# Antibody Fv variants against a Monilinia SUI1 domain-containing protein

The starting Fv covers two neighbouring surfaces of a SUI1 domain-containing protein from Monilinia: a lysine-rich loop, met by VH, and a helical face with exposed hydrophobic side chains, met mainly by VL. All structures and binding outcomes here are predicted by computation, and none is measured.

Target: MLPPIKMEQVENLKTVDPFADAGDVDLKSTNKIHIRSQQVSGPTKRDKEGNVKPRLVTTISGLPDRFDKKKILQFIKKKLACAGTIINDETWGEVIQLQGDLREEVQDFVSDRNGLELSRDLIVLH

Starting design: VH: EVQLVESGGGLVQPGGSLRLSCAASGFTFSSYTMHWVRQAPGKGLEWVASIEPGSGETYYADSVKGRFTISADTSKNTAYLQMNSLRAEDTAVYYCARVDEGLPGAIDYWGQGTLVTVSS VL: DIQMTQSPSSLSASVGDRVTITCRASQSTLTVVAWYQQKPGKAPKLLIYSTSTLDSGVPSRFSGSRSGTDFTLTISSLQPEDFATYYCQQNNFGVWTFGQGTKVEIK

Numbering is sequential along each chain. Binder residues are marked VH or VL, and unmarked residues belong to the target. Each mutant is made from, and compared with, the best design so far, called the incumbent.

## 1. VH E52K and E101D

VH Glu52, in CDR-H2, has no steady target contact, while VH Glu101, in CDR-H3, lies against Cys82 and Ala83. The mutant is predicted to bind better and becomes the incumbent. The pose shifts and VH Asp101 forms a salt bridge with Lys45. This may contribute, although VH Lys52, without touching the target, could also matter.

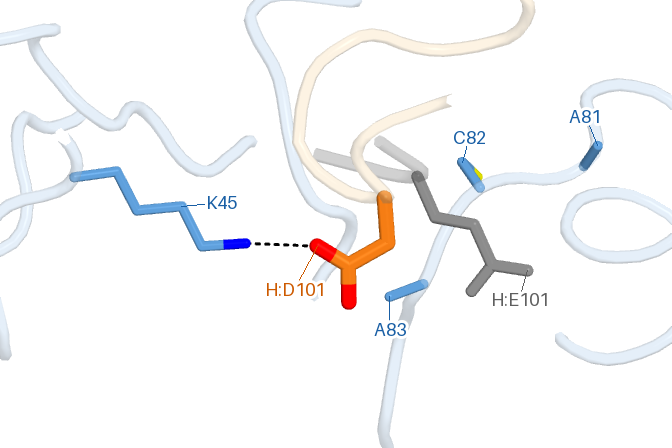
VH E101D near Lys45, Cys82 and Ala83, with the old side chain gray, the new one orange and target residues blue. Throughout, dashed lines are the polar contacts of just the one model drawn; some don't hold up in repeat predictions, and the text doesn't count them.

## 2. VH D108G and VL N92Y

VH Asp108 grazes Lys53, and VL Asn92, in CDR-L3, hydrogen-bonds to Lys79. The mutant is far inferior by the score and cannot be placed reliably. Losing polar partners for two lysines is a possible cause, but no contacts are available to check.

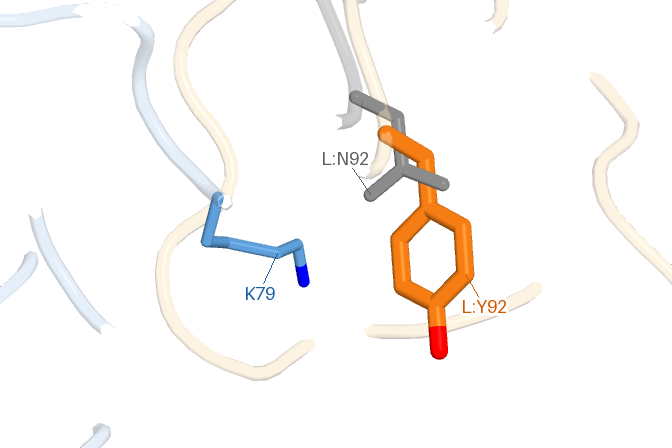
VL N92Y beside Lys79.

## 3. VH D101E and P104G; VL T29S and L30M

VH Asp101 pairs with Lys45 and VH Pro104 touches Cys82. In CDR-L1, VL Thr29 contacts Phe109 and Asp112, while VL Leu30 nestles among Phe75, Ile76, Lys79, Leu80, Glu105 and Phe109. Predicted affinity is lower. In a shifted pose, the salt bridge disappears, VH Gly104 and VL Ser29 make only glancing contacts, and VL Met30 misses Phe75. Several small losses probably add up.

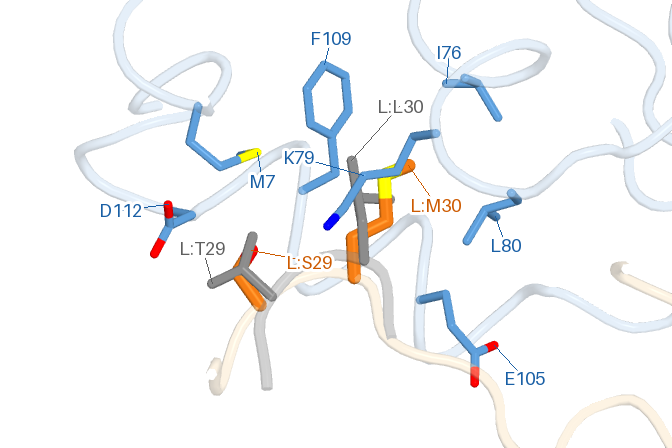
VL L30M and T29S near Ile76, Leu80 and Phe109, with the old binder overlaid on the new pose.

## 4. VH D101W and VL L30I

These edits replace the Lys45 partner and the leucine in the hydrophobic patch. The modelled interaction gets weaker. The pose moves, VH Trp101 touches Ala83 instead, and VL Ile30 loses steady contact. Isoleucine branches nearer the backbone than leucine and may fit the patch poorly.

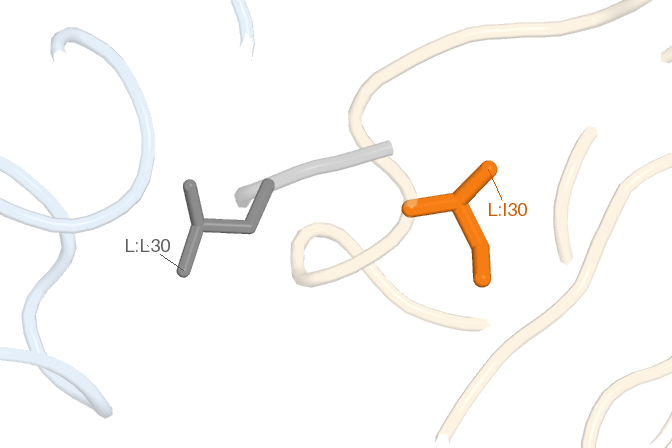
VL L30I, with the old binder overlaid on the new pose and no target residue close enough to draw.

## 5. VH T33S and D101E; VL N91S and N92D

VH Thr33 has no steady contact and VH Asp101 pairs with Lys45. VL Asn91 hydrogen-bonds to the Leu80 backbone, and VL Asn92 to Lys79. Predicted affinity is essentially unchanged, so the incumbent stays. In a shifted pose, VH Glu101 returns to Cys82 and Ala83, VL Ser91 loses its hydrogen bond, and VL Asp92 forms a salt bridge with Lys79. Gains and losses may cancel.

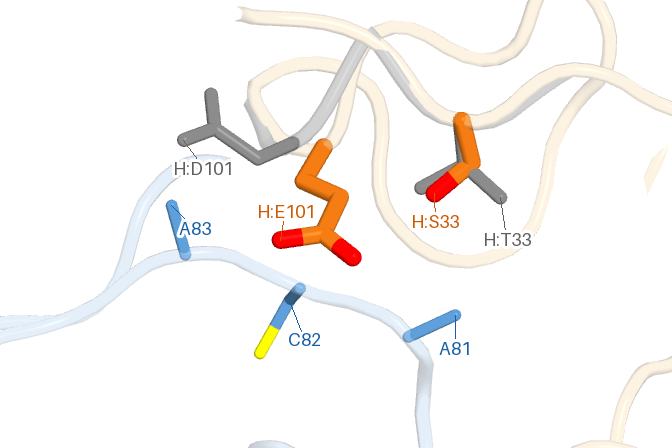
VH D101E and T33S with Ala81, Cys82 and Ala83, the old binder overlaid on the new pose.

## 6. VH D108Y; VL L30Q, V32F and F93I

VH Asp108 brushes Lys53, VL Leu30 fills the hydrophobic patch, VL Val32 meets Leu80 and Glu105, and VL Phe93 rests against Phe75, Lys78 and Lys79. The mutant is predicted to bind far worse, with no trustworthy placement. A polar glutamine and a bulky ring may disrupt the helical contacts, but the four effects cannot be separated.

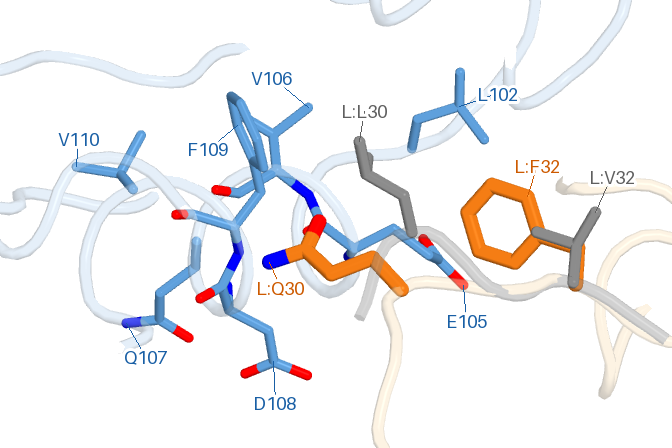
VL L30Q and V32F near Leu102, Glu105 and Phe109, with the mutant overlaid on the earlier pose.

## 7. VH G102D, L103I and Y109L; VL N92D

VH Gly102 has no steady contact, VH Leu103 grazes Lys53, VH Tyr109 lies against Lys48, and VL Asn92 hydrogen-bonds to Lys79. The modelled interaction gets stronger, and all four edits are carried forward. VH Asp102 pairs with Lys45 and hydrogen-bonds to Gln99, while VL Asp92 pairs with Lys79. Charge complementarity is the likely benefit, since VH Ile103 and VH Leu109 only skim the target.

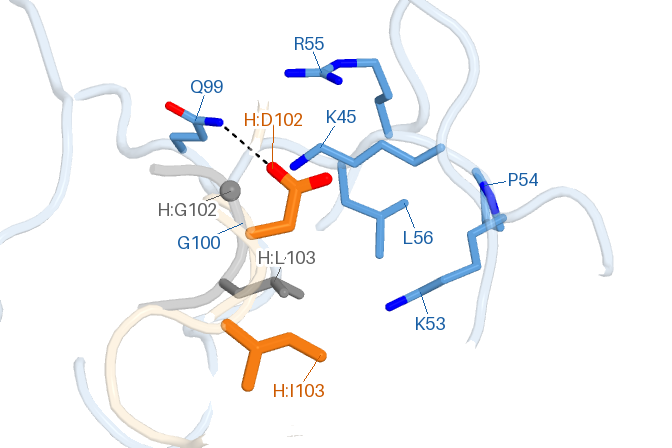
VH G102D and L103I near Lys45, Lys53, Arg55 and Gln99.

## 8. VH R98V and VL F93D

VH Arg98 hydrogen-bonds to the Arg46 backbone, and VL Phe93 contacts Phe75, Lys78 and Lys79. The mutant is inferior by the score. VH Val98 makes no steady contact, and VL Asp93 touches Lys78 but not Phe75. Even beside lysines, an acid may not make up for a lost ring.

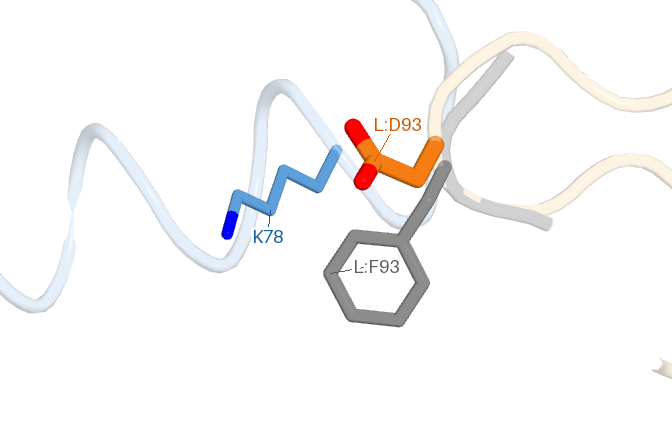
VL F93D beside Lys78, with the old binder overlaid on the new pose.

## 9. VH S31D, K52Y and P104A; VL L30F

VH Ser31 touches Lys45, VH Lys52 now hydrogen-bonds to the Ala81 backbone, VH Pro104 skims Leu80 and its neighbours, and VL Leu30 occupies its patch. The mutant is predicted to bind about as well as the incumbent, which is retained. The pose shifts: VH Asp31 pairs with Arg55, VH Tyr52 loses contact, and VH Ala104 meets Leu80. VL Phe30 keeps Phe75 and Phe109 but leaves Ile76 and Leu80, suggesting an exchange of comparable contacts.

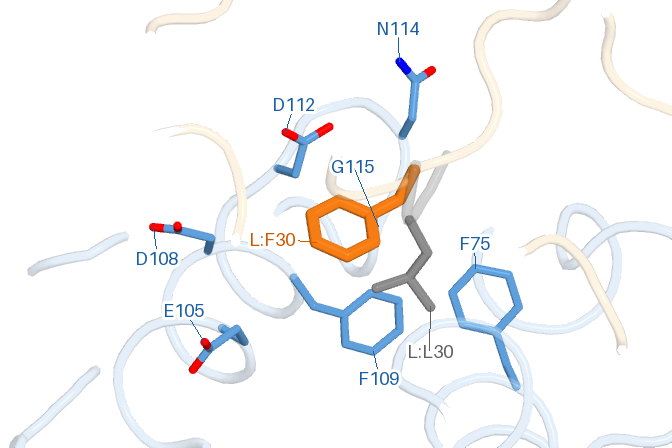
VL L30F near Phe75, Phe109 and Asp112, with the old binder overlaid on the new pose.

## 10. VL T29N and F93L

VL Thr29 contacts Phe75, Phe109 and Asn114, and VL Phe93 also reaches Phe75. Predicted affinity is lower. VL Asn29 retains only Asn114, and VL Leu93 only Lys78 and Lys79. Reduced coverage of the target's aromatic rings is a likely cause.

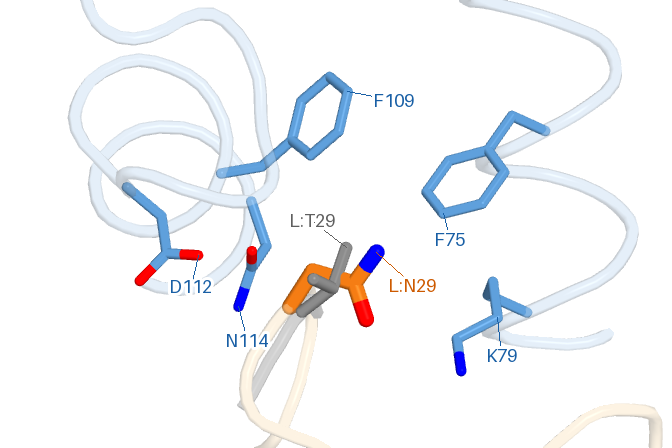
VL T29N near Phe75, Phe109 and Asn114.

## 11. VH R98Y and I103V

VH Arg98 bonds to the Arg46 backbone, while VH Ile103 grazes Lys53. This pair is predicted to bind worse. VH Val103 keeps its light contact, but VH Tyr98 has no steady one and the pose shifts. As in mutant 8, VH Ser31, VH Tyr32 and VH Lys52 lose contacts, so the arginine may help position VH.

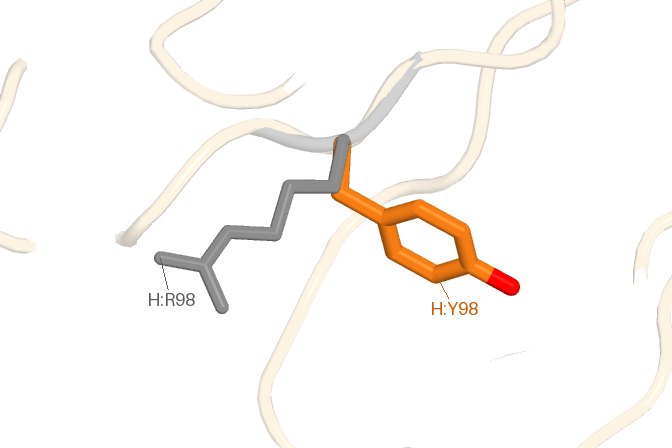
VH R98Y, with the old binder overlaid on the new pose and no target residue close enough to draw.

## 12. VH D102Y and VL T29I

VH Asp102 engages Lys45 and Gln99, and VL Thr29 hydrogen-bonds to the Asn114 backbone. The modelled interaction weakens. VH Tyr102 lies against Lys45 and hydrogen-bonds to Arg55, while VL Ile29 keeps Phe109 but loses the Asn114 bond. The tyrosine's contacts may not compensate for the missing charge.

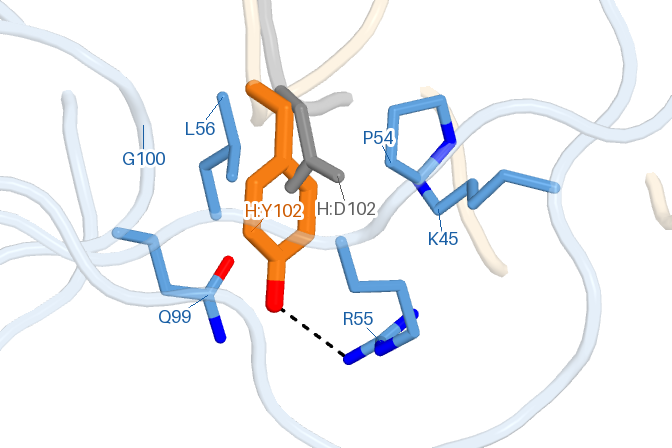
VH D102Y near Lys45, Arg55 and Gln99.

## 13. VH L109Y and VL V32I

VH Leu109 only brushes Lys48, and VL Val32 touches Glu105. The mutant is superior by the score and becomes the incumbent. The restored VH Tyr109 lies against Lys48, VL Ile32 reaches Leu80 as well as Glu105, and VH Asp102 gains a salt bridge with Arg55. Fuller packing at either edited site could explain the gain.

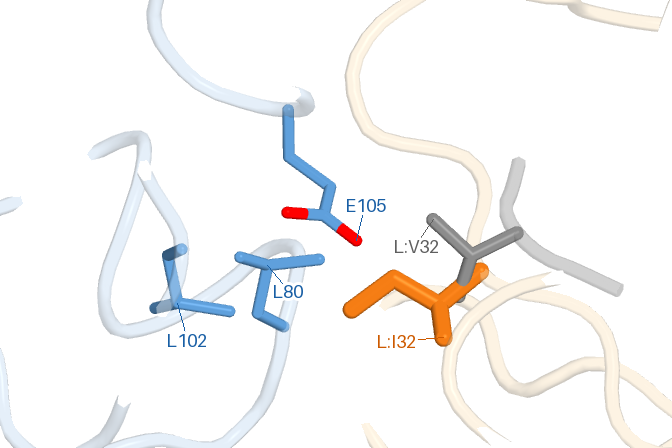
VL V32I near Leu80, Leu102 and Glu105.

## 14. VL L30I, I32L, S56N and F93Y

VL Leu30, VL Ile32 and VL Phe93 cover the helical face, while VL Ser56, in CDR-L2, touches Asp47 and hydrogen-bonds to Glu49. Predicted affinity is far lower. VL Leu32 keeps its partners, but VL Ile30 loses Phe75, Ile76 and Glu105, VL Tyr93 loses Phe75, and VL Asn56 loses its hydrogen bond. Poorer hydrophobic fit probably contributes.

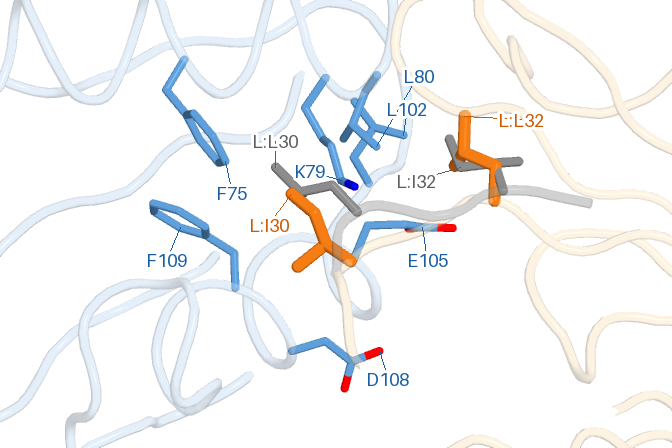
VL L30I and I32L near Phe75, Leu80, Glu105 and Phe109.

## 15. VL T29H and F93K

VL Thr29 now touches Phe109 and hydrogen-bonds to Asp112, and VL Phe93 lies against Phe75, Lys78 and Lys79. The modelled interaction gets much weaker. VL His29 touches more residues but loses the hydrogen bond. VL Lys93 gives up Phe75 and brings a positive charge beside two lysines, where repulsion is plausible.

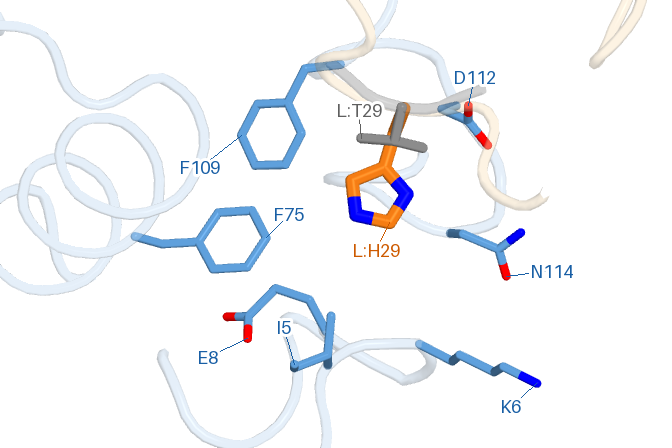
VL T29H near Phe75, Phe109, Asp112 and Asn114.

## 16. VH D102N and VL G94R

VH Asp102 pairs with Lys45 and Arg55 and hydrogen-bonds to Gln99, while VL Gly94 skims Lys78 and Ala81. The mutant is predicted to bind far worse. VH Asn102, similar in shape but neutral, loses all three bonds, and VL Arg94 sits against Lys78 and Ala81. Both edits add net positive charge facing basic residues, which probably explains the drop.

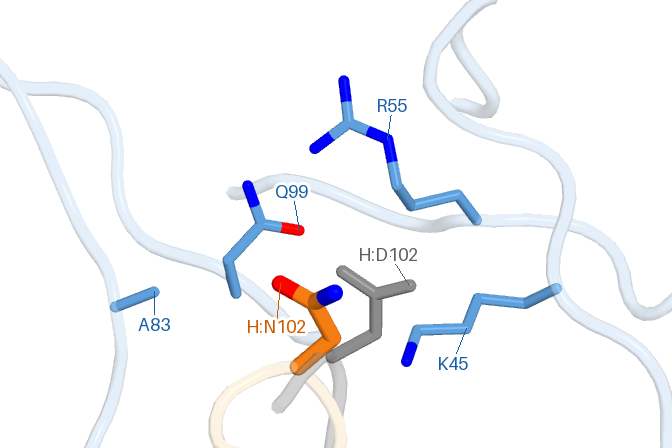
VH D102N near Lys45, Arg55 and Gln99.

## What the predictions favor

The best design is mutant 13, which has a confidently modelled interface and is predicted to bind far better than the start. It carries VH E52K, E101D, G102D and L103I, with VL V32I and N92D.

Final design: VH: EVQLVESGGGLVQPGGSLRLSCAASGFTFSSYTMHWVRQAPGKGLEWVASIKPGSGETYYADSVKGRFTISADTSKNTAYLQMNSLRAEDTAVYYCARVDDDIPGAIDYWGQGTLVTVSS VL: DIQMTQSPSSLSASVGDRVTITCRASQSTLTIVAWYQQKPGKAPKLLIYSTSTLDSGVPSRFSGSRSGTDFTLTISSLQPEDFATYYCQQNDFGVWTFGQGTKVEIK

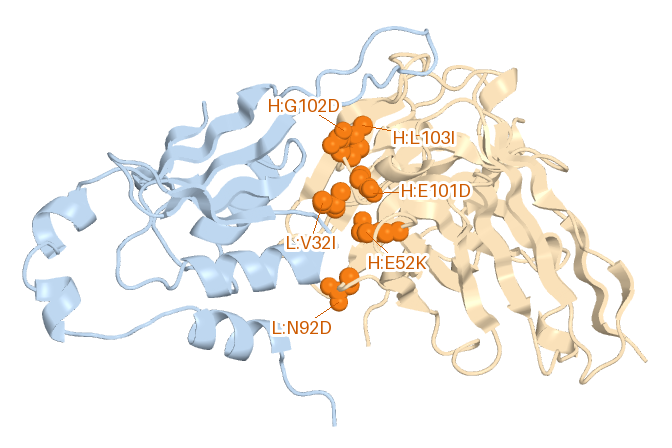
The final complex, with the target pale blue, the binder pale orange and side chains that differ from the start as orange spheres.

Because every mutant combines edits, preferences at single positions are inferences. On the basic surfaces, the predictions favor carboxylates: VH Asp100 and VH Asp102 toward Lys45, Lys53 and Arg55, and VL Asp92 toward Lys79. VH Tyr109 offers a ring to Lys48, and VH Arg98 appears worth keeping.

On the helical face, they favor closely fitting nonpolar side chains: VL Leu30 among Phe75, Ile76, Leu80 and Phe109, VL Ile32 against Leu80, and VL Phe93 against Phe75. VL Thr29 supplies both packing and a hydrogen bond at the edge.

The changes to avoid are neutralizing VH Asp102, adding positive charge near Lys78 and Lys79, putting isoleucine or a polar residue at VL position 30, and replacing VL Phe93, for which even leucine and tyrosine lose the modelled Phe75 contact.